# Reading a nanobody interface on an archaeal NADH dehydrogenase subunit, one change at a time

The surface in question is a helical face flanked by loops. The helices offer small residues such as alanine and serine, a scattering of acidic side chains and one exposed leucine. The loops add a valine, a phenylalanine and some backbone available for hydrogen bonding. This is NADH dehydrogenase subunit C from Methanomassiliicoccales, an order of archaea, and the sequence used may be only one domain of it. The binder is a nanobody.

Everything said here about structure or binding comes from computation, not from experiments.

Target sequence: MSIHANDGAIEKIAERQSLENVRLATIITVDKGDGNLELIYVLDVNGALTSINCEFPQDQELASLSSVFAGAENMEREIIDLMGIRFEGIRGGLFLEPGSSIIAPLRKQPLGVK

Starting nanobody: QVQLQESGGGLVQAGGSLRLSCAGSGRLSDMKIVAWFRQAPGKEREFVSSINFVRDTTVYRDSVKGRFTIARDNAANAVYLQMNSLKPEDTAVYYCAAKDRYSNRKYWGQGTQVTVSS

Predicted starting complex, target first:
């Protein structure tokens, strides 16, 4: 039933939240330059920062962490606008107007958008 | 202080179904999260599913997605885990855990045995 590269990360985050005091600090996106991207979920667990990482091919759609943290939606929308990554059920347009000629401006290599 | 008690475990053939219940001595509606964990002999406890009462959302371990459903029943003061299409690897003691919405205090049940025969 898993259809997203980050499903395992979301499961681990939900488990951690059920056991500990967890806050989502940020989501970091890294363009590795080789056709792969990495998400780094930075969590505050009982006052200490930790991370859970997920690497995936740049053309893969990801699951949204908004099922676990409401604040994840705006972070994911920012990533859509700036990096061109897709999250299931999450729309872009937070930083870039729909129809803008600016597409994935923070990618190291041109994203083949169309 | 809240005490949790699981029920509904038992012996079932592969492909069968069971419904686990987690009942509390206090109001489960005051919880932030209720989660199910399981532990097979000689293995570490593992996460199965959770329901977040503040967000009204659910999460499932990947290996149980599509087979298990977590749901709450506020009138019965219970959380259920419906387990369908059971497999021998689902054999474990199942534990209910809850996190208080306000204090973040955690509570655990005593566990209920689920055994799935091939």
């Amino acid at each position: 039933m898993s259809i997203h590269a980050n499903d395992g990360a979301i499961e681990k985050i939900a488990e951690r939240q059920s056991l500990e005091n967890v806050r989502l600090a940020t989501i970091i996106t890294v363009d590795k330059g080789d056709g792969n991207l990495e998400l780094i979920y930075v969590l505050d667990v009982n006052g200490a920062l930790t991370s859970i990482n997920c690497e995936f091919p740049q053309d893969q759609e990801l699951a949204s962490l908004s099922s676990v943290f409401a604040g994840a939606e705006n972070m994911e929308r920012e990533i859509i606008d700036l990096m061109g990554i897709r999250f299931e059920g999450i729309r872009g347009g937070l930083f870039l107007e729909p129809g803008s000629s600016i597409i994935a401006p923070l990618r190291k290599q041109p994203l083949g958008v169309k | 202080q809240v005490q949790l008690q699981e029920s509904g475990g038992g012996l079932v053939q592969a492909g069968g179904s069971l419904r686990l219940s987690c009942a509390g001595s206090g109001r489960l509606s005051d919880m932030k999260i209720v989660a199910w964990f399981r532990q097979a002999p000689g293995k570490e406890r593992e996460f199965v599913s959770s329901i977040n009462f503040v967000r009204d959302t659910t999460v499932y371990r990947d290996s149980v997605k599509g087979r298990f459903t977590i749901a709450r029943d506020n009138a019965a003061n219970a959380v259920y885990l419906q387990m369908n299409s059971l497999k021998p690897e689902d054999t474990a003691v199942y534990y209910c855990a809850a996190k208080d919405r306000y204090s973040n205090r955690k509570y655990w049940g005593q566990g209920t045995q689920v055994t799935v025969s091939s």

Residues are numbered sequentially along each chain, so the nanobody numbers may differ from standard antibody schemes.

In the starting model, the nanobody's framework held the acidic side of the patch. Its Arg61 formed a salt bridge with target Glu11, and its Lys65 formed one with target Asp7. Binder Phe37 and Phe47 lay against the target helix around Glu11, Glu15 and Leu19, and binder Trp108 also covered Leu19. Binder Asp62 sat near target Asp7, a pairing of like charges. The three CDR loops filled in the rest, and most of the changes fell there.

Each variant was compared with the parent, meaning the best design so far. The starting nanobody was the first parent.

## Isoleucine 33 to valine, with lysine 99 to glutamine

Scored together: isoleucine 33 to valine in CDR1 and lysine 99 to glutamine in CDR3. Predicted verdict: loss. The parent stayed as it was. In the parent, Ile33 rested on target Gln17 and Ser18, while the Lys99 side chain hydrogen-bonded to the backbone of target Gln17 and Glu20. The variant's placement was too uncertain to read new contacts. Glutamine is polar but uncharged and shorter than lysine, so it may have served those backbone positions less well, though the pair cannot be separated.

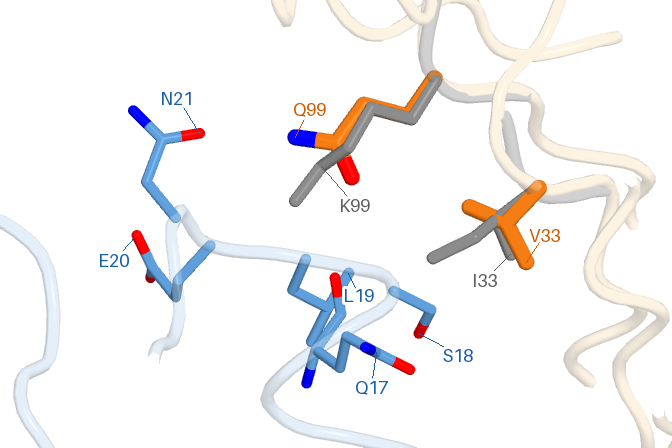
Isoleucine 33 to valine and lysine 99 to glutamine, laid onto the parent's pose near target Gln17, Ser18 and Glu20, with the old side chains gray, the new ones orange and the target's residues blue. Dashes in these pictures mark polar contacts in a single prediction; the discussion ignores those that don't recur across predictions.

## Arginine 55 to asparagine, valine 59 to tyrosine and lysine 106 to phenylalanine

With arginine 55 to asparagine and valine 59 to tyrosine in CDR2, and lysine 106 to phenylalanine in CDR3, the binder's predicted hold on the target loosened. The parent was kept. There, the Arg55 side chain hydrogen-bonded to the backbone of target Ser66 and lay on Phe69 and Ala70. Val59 covered target Ala14, and Lys106 both packed on target Leu19 and hydrogen-bonded to its backbone. No reliable model of the new contacts emerged. Tyrosine is much bulkier than valine and may have crowded the site by Ala14, but any of the three changes could be to blame.

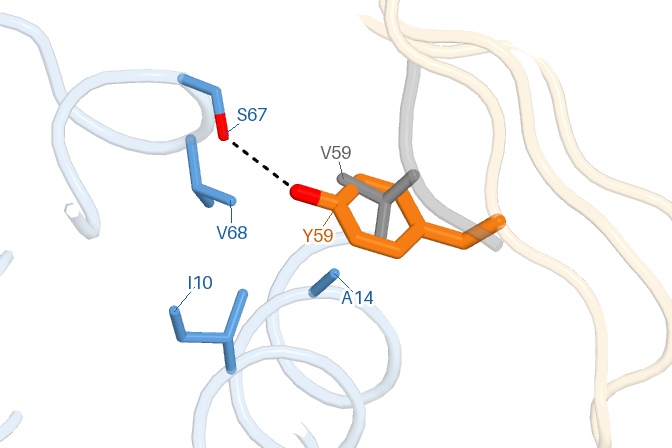
Valine 59 to tyrosine, near target Ala14, Ser67 and Val68.

## Isoleucine 33 to valine, with lysine 99 to serine

Introduced into the parent, isoleucine 33 to valine and lysine 99 to serine produced a predicted loss in binding, and neither was carried forward. The parent contacts at stake were again Ile33 on target Gln17 and Ser18, and the Lys99 side chain's hydrogen bonds to the backbone of Gln17 and Glu20. The model left the variant's own contacts unresolved. Serine is far shorter than lysine, so it probably could not reach as far, but the accompanying valine leaves the cause open.

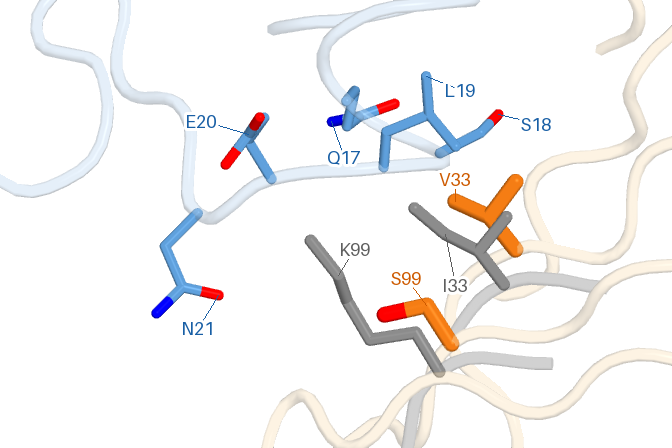
Isoleucine 33 to valine and lysine 99 to serine, near target Gln17, Ser18 and Glu20.

## Lysine 99 to leucine

Scored alone: lysine 99 to leucine. Predicted verdict: loss. The parent remained in place. This variant tested the CDR3 position without a companion change. Leucine has a fair-sized side chain, but it is nonpolar and cannot make the hydrogen bonds that Lys99 made to the backbone of target Gln17 and Glu20. That is a likely reason for the result, although the variant's interface was not confidently modelled.

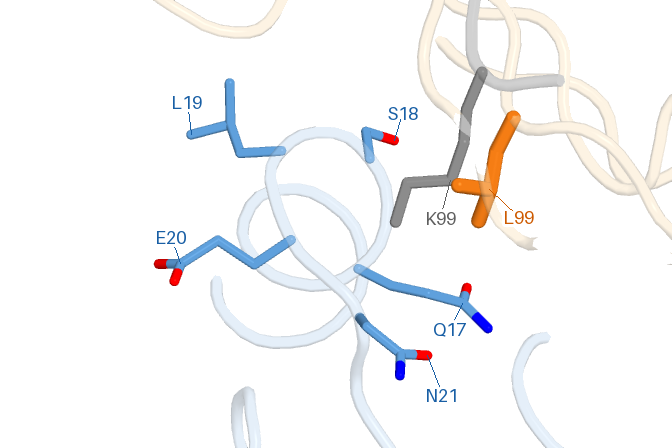
Lysine 99 to leucine, near target Gln17, Ser18, Glu20 and Asn21.

## Valine 59 to serine

With valine 59 to serine in CDR2, the binder was expected to hold the target less tightly, so the parent did not change. Val59 had packed on target Ala14, a small nonpolar residue on the helix. Serine is smaller and polar, and it probably offered less nonpolar cover there. The contacts it made instead could not be established.

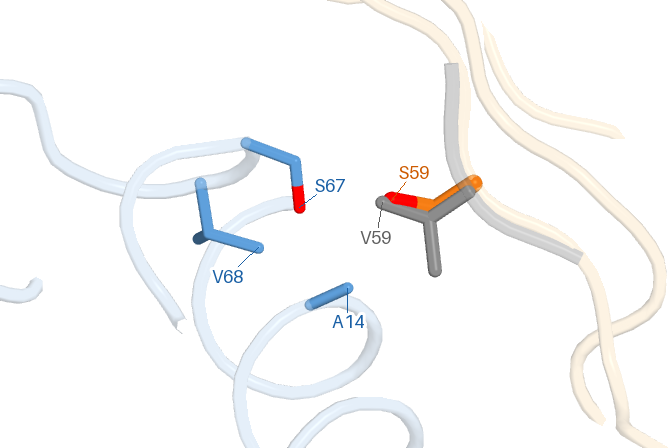
Valine 59 to serine, laid onto the parent's pose near target Ala14, Ser67 and Val68.

## Serine 50 to glycine, threonine 57 to aspartate and lysine 99 to arginine

Introduced into the parent, serine 50 to glycine, threonine 57 to aspartate and lysine 99 to arginine produced a loss in modelled binding. All three were dropped. Ser50, in CDR2, had only brushed target Ala14. Thr57, in the same loop, packed on target Ser67, and its side chain hydrogen-bonded to that residue's backbone. Lys99 in CDR3 held the backbone of target Gln17 and Glu20. The variant gave no trustworthy picture of the replacements. Arginine kept the positive charge at 99, while aspartate put a negative one at 57, but the result cannot be assigned to either.

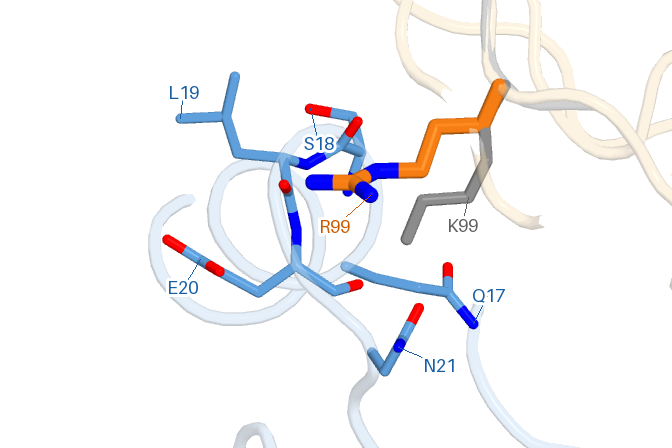
Lysine 99 to arginine, laid onto the parent's pose near target Gln17, Ser18 and Glu20.

## Lysine 106 to glutamine

Scored on its own: lysine 106 to glutamine in CDR3. Predicted verdict: loss. The parent carried on unchanged. Lys106 had lain on target Leu19 and hydrogen-bonded through its side chain to the backbone there. Glutamine is still polar but shorter, and may have covered the leucine less well. With its position in the model uncertain, that remains a guess.

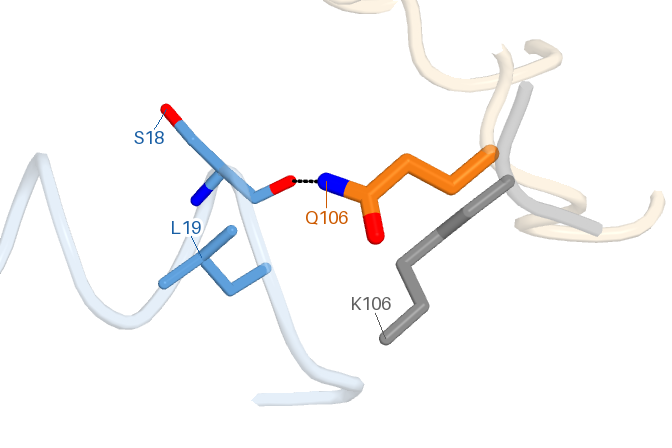
Lysine 106 to glutamine, near target Ser18 and Leu19.

## Lysine 32 to glutamine, arginine 55 to leucine and asparagine 104 to histidine

With lysine 32 to glutamine in CDR1, arginine 55 to leucine in CDR2 and asparagine 104 to histidine in CDR3, the predicted hold on the target tightened by a large margin. This variant became the new parent. The clearest shift was at position 55. Arginine's hydrogen bond to the backbone of target Ser66 was gone, and leucine now packed on target Val68 and Phe69. Gln32 lightly touched target Gln17, where Lys32 had made no steady contact. His104 only grazed target Asn21, on which Asn104 had packed. A nonpolar side chain suits the nonpolar pair at 68 and 69, but the gain belongs to the three changes jointly.

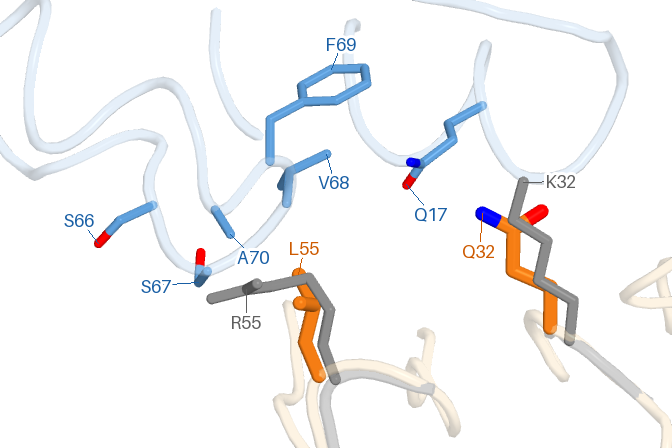
Arginine 55 to leucine and lysine 32 to glutamine, near target Gln17, Val68 and Phe69.

## Isoleucine 33 to valine, serine 50 to tryptophan and leucine 55 to methionine

Introduced into the new parent, isoleucine 33 to valine, serine 50 to tryptophan and leucine 55 to methionine produced a large predicted loss in binding. The parent was retained. It had Ile33 on target Gln17 and Ser18, Ser50 lightly against Ala14, and Leu55 on Val68 and Phe69. Where the new side chains settled is unclear. Tryptophan is much larger than serine and may have strained the close fit beside Ala14, but the variant does not isolate it.

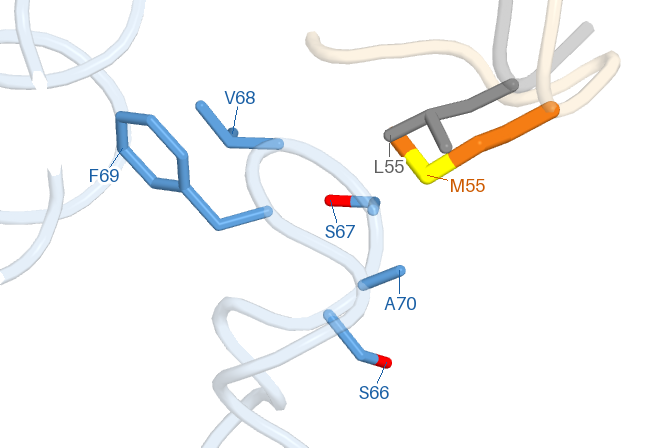
Leucine 55 to methionine, near target Ser67, Val68 and Phe69.

## Isoleucine 33 to valine, with valine 54 to proline

Scored as a pair: isoleucine 33 to valine in CDR1 and valine 54 to proline in CDR2. Predicted verdict: gain. Both changes went into the new parent. Val33 kept its packing on target Ser18 but lost that on Gln17. Position 54 had no steady target contact before or after. Elsewhere, binder Asn52 gained a hydrogen bond to target Gln17, and Lys99 packed on Glu20. Proline is more rigid than valine and may have steadied the loop, though the contacts do not show this directly, and the two changes were not separated.

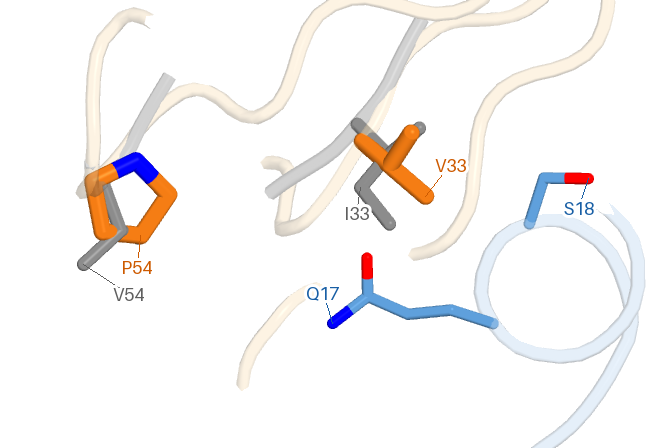
Isoleucine 33 to valine and valine 54 to proline, near target Gln17 and Ser18.

## Glutamine 32 to asparagine

With glutamine 32 to asparagine in CDR1, the predicted hold of the binder on the target was essentially unchanged, and the parent stayed. Both side chains made only slight contact with target Gln17. They are also both polar and uncharged, which fits the flat result. Val33 next door did regain packing on Gln17, without a clear effect overall.

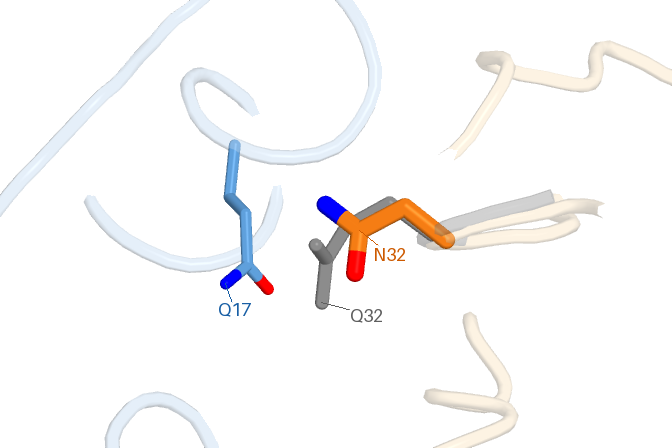
Glutamine 32 to asparagine, near target Gln17.

## Lysine 99 to glycine

Introduced into the parent, lysine 99 to glycine produced a large loss in predicted binding, and the parent stood. Lys99 had packed on target Ser18 and Glu20, and its side chain hydrogen-bonded to the backbone of Glu20. Glycine, with no side chain to offer, made no steady contact. The neighborhood shifted too: binder Phe37 gained packing on Ser18, and Lys106 moved its hydrogen bond from the backbone of Leu19 to that of Glu20 and packed on Glu20. Asn52, however, lost its hydrogen bond to Gln17. These new contacts apparently did not make up for the missing lysine.

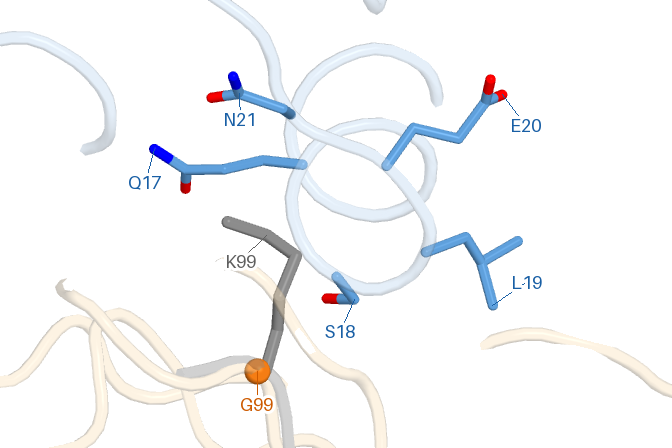
Lysine 99 to glycine, near target Gln17, Ser18, Leu19 and Glu20.

## Lysine 106 to valine

Scored singly: lysine 106 to valine in CDR3. Predicted verdict: gain. Valine 106 joined the parent. Lysine's hydrogen bond to the backbone of target Leu19 disappeared, but valine still packed on that leucine, and binder Val33 now packed on Gln17 as well. A compact nonpolar side chain is a natural partner for leucine, and this probably outweighed the lost hydrogen bond.

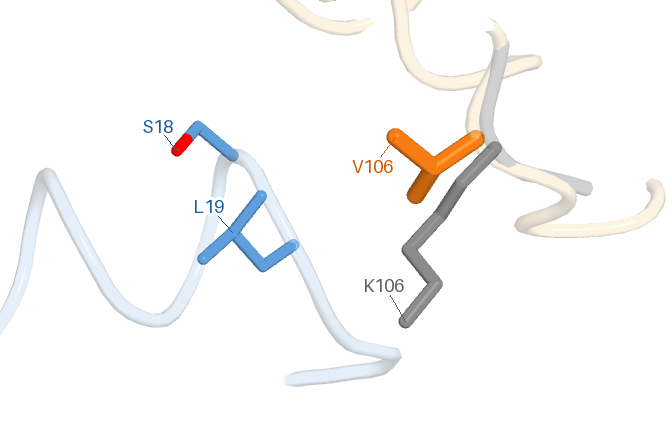
Lysine 106 to valine, near target Ser18 and Leu19.

## Valine 33 to isoleucine, with leucine 55 to tyrosine

With valine 33 to isoleucine and leucine 55 to tyrosine, the computed hold on the target loosened greatly. Neither change was kept. Isoleucine 33 packed on target Gln17 and Ser18, just as valine had. At 55, tyrosine packed on Ala70 and gave up leucine's contacts with Val68 and Phe69, while binder His104 lost its hydrogen bond to Asn21. The visible damage therefore lay away from position 33. Tyrosine's larger, partly polar ring may suit the nonpolar loop less well, though the two changes came together.

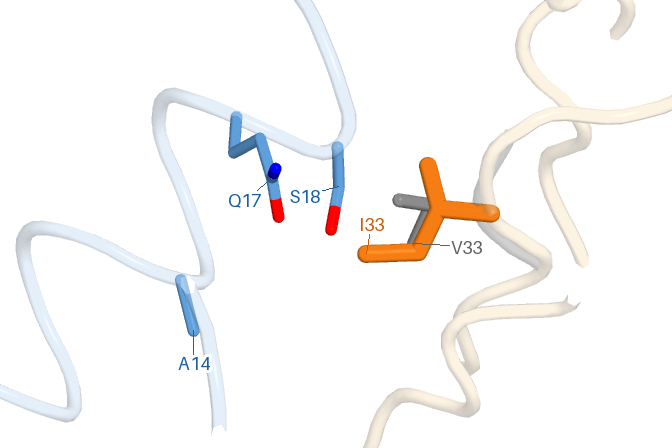
Valine 33 to isoleucine, near target Ala14, Gln17 and Ser18.

## Serine 50 to phenylalanine

Introduced into the parent, serine 50 to phenylalanine produced no net change in predicted binding, so serine stayed. The contacts themselves changed a good deal. Ser50 had barely met target Ala14, whereas Phe50 packed on Ala14, Gln17 and Val68. Phe37 also gained Ser18, and Leu55 gained Ala70. Against that, Val33 lost its packing on Gln17, Leu55 lost Val68, and Asn52 exchanged its hydrogen bond to Gln17 for one to the backbone of Val68. The large aromatic ring seems to have won contacts at its neighbors' expense.

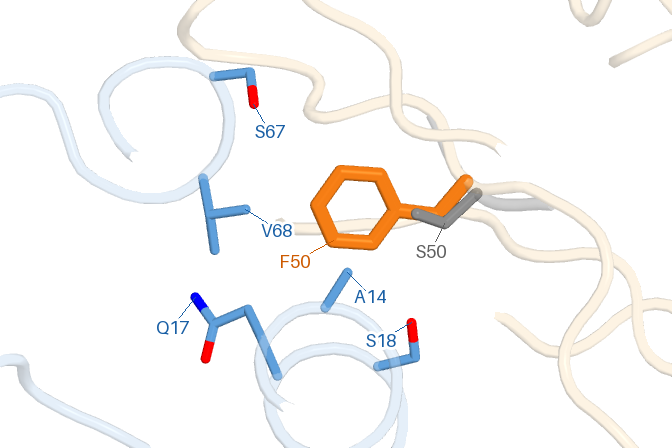
Serine 50 to phenylalanine, near target Ala14, Gln17 and Val68.

## Leucine 55 to lysine, with valine 59 to glutamate

Scored together: leucine 55 to lysine and valine 59 to glutamate, both in CDR2. Predicted verdict: a large loss. The parent was unaffected. Leu55 had packed on target Val68 and Phe69, and Val59 on Ala14. The variant's new contacts could not be pinned down. Both changes replaced a nonpolar side chain with a charged one at a nonpolar contact, a plausible reason for the drop, but their shares are unknown.

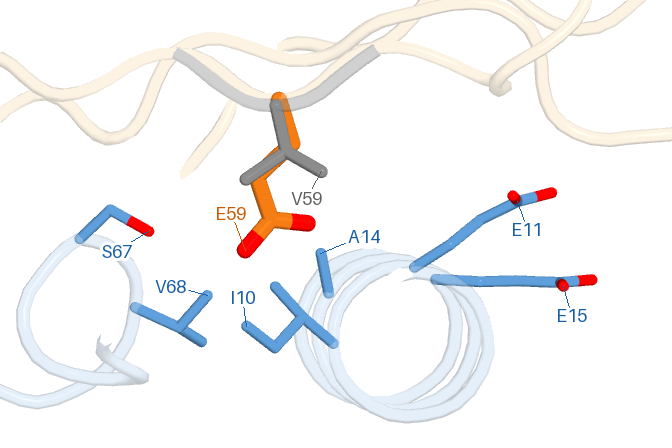
Valine 59 to glutamate, laid onto the parent's pose near target Glu11, Ala14 and Glu15.

## Alanine 35 to histidine, with serine 50 to tryptophan

With alanine 35 to histidine in CDR1 and serine 50 to tryptophan in CDR2, the binder was predicted to hold the target far less well, and the parent remained. Ala35 had touched target Ser18 only faintly, as Ser50 had Ala14. The model did not settle on a dependable arrangement for the larger side chains. Added bulk in a closely fitted area is the simplest explanation, without saying which residue mattered more.

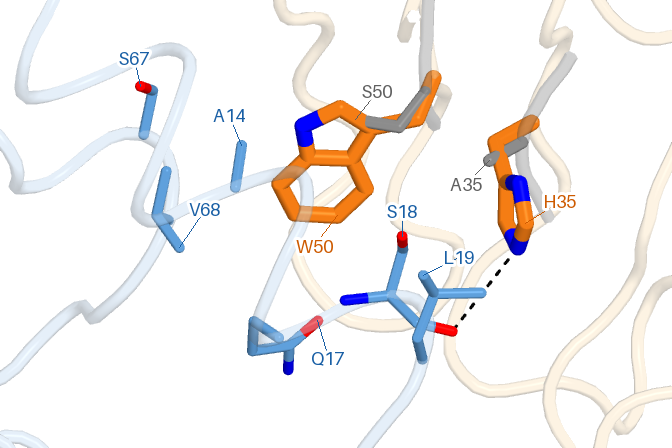
Serine 50 to tryptophan and alanine 35 to histidine, near target Ala14, Gln17 and Ser18.

## Alanine 35 to tyrosine, with serine 50 to phenylalanine

Introduced into the parent, alanine 35 to tyrosine and serine 50 to phenylalanine produced a large loss in predicted binding, and both were set aside. In the parent, Ala35 lightly touched target Ser18 and Ser50 lightly touched Ala14. The variant's contacts were not reliably resolved. Phenylalanine 50 alone had been neutral in this same parent, so the loss points to tyrosine 35, or to the two together. Tyrosine is much larger than alanine and probably did not fit.

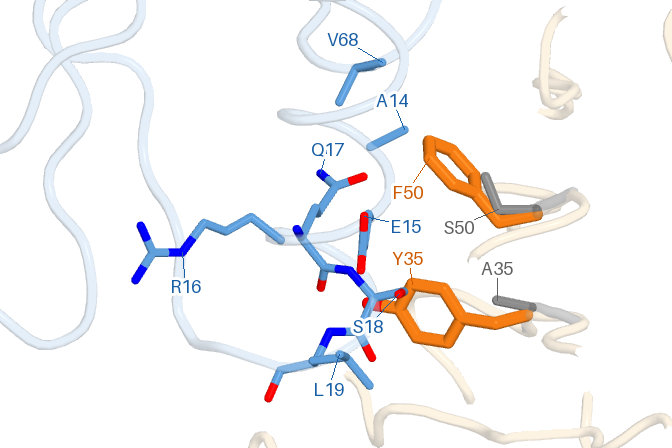
Alanine 35 to tyrosine and serine 50 to phenylalanine, laid onto the parent's pose near target Ala14, Gln17 and Ser18.

## Serine 29 to alanine, with glutamine 32 to glutamate

Scored as a pair: serine 29 to alanine and glutamine 32 to glutamate, both in CDR1. Predicted verdict: neutral. The parent was not replaced. Position 29 made no steady target contact with either residue, and position 32 only skimmed target Gln17 in both forms. Lys99 lost its packing on Gln17, yet the overall prediction hardly moved. Such lightly engaged positions would be expected to have little influence.

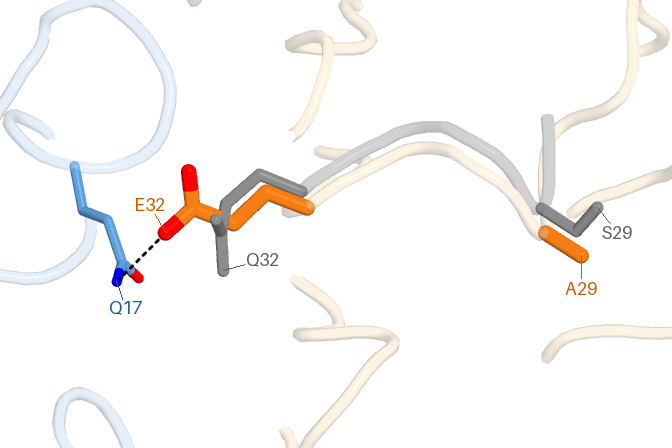
Glutamine 32 to glutamate and serine 29 to alanine, near target Gln17.

## The best design

The overall best was the parent that emerged with valine 106. It combined glutamine 32, valine 33, proline 54, leucine 55, histidine 104 and valine 106, and was predicted to bind far better than the starting nanobody.

Final nanobody: QVQLQESGGGLVQAGGSLRLSCAGSGRLSDMQVVAWFRQAPGKEREFVSSINFPLDTTVYRDSVKGRFTIARDNAANAVYLQMNSLKPEDTAVYYCAAKDRYSHRVYWGQGTQVTVSS

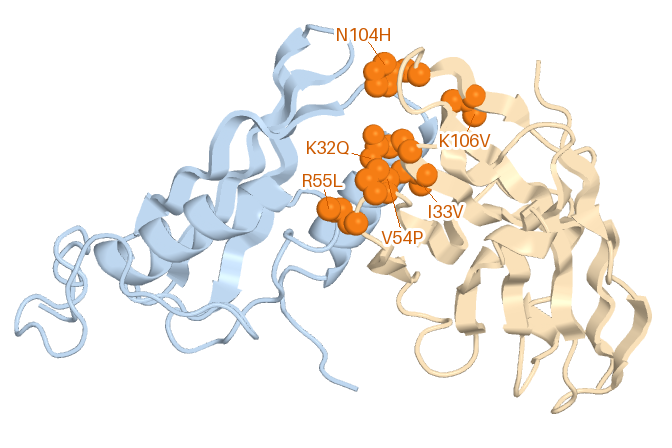
The whole final complex, with the target in pale blue, the binder in pale orange and the side chains that differ from the start shown as orange spheres.

## What this target wants from a binder

The predictions favor a nonpolar CDR2 contact with the target's Val68 and Phe69. Leucine 55 filled that role in the best design. Asparagine, methionine, tyrosine and lysine all appeared there in losing variants, but always beside other changes, so the preference for leucine is suggestive rather than proven. Nearby, valine 59 suited target Ala14. Serine lost on its own, and tyrosine and glutamate lost in company.

Lysine 99 is the clearest position to keep. Leucine and glycine each lost alone, and glutamine, serine and arginine lost in combinations. A long, positively charged side chain that can hydrogen-bond to the backbone around Gln17 and Glu20 appears to be needed, although arginine never had a test of its own.

Against target Leu19, a compact nonpolar residue at 106 was favored: valine gained alone, glutamine lost alone, and phenylalanine lost only as part of a group. At 33, valine and isoleucine both packed on the helix near Gln17 and Ser18, so either seems workable. Position 32 tolerated several polar residues.

Bulk beside the helix calls for caution. Phenylalanine 50 was neutral alone, but large residues at 35 and 50 together fared badly. The framework's positive charges, Arg61 and Lys65, faced target Glu11 and Asp7 in both the first and final models, so they look worth preserving, though neither was tested. With so much acid on this patch, added negative charge at close contacts is a reasonable thing to avoid, even if no variant isolated that effect there.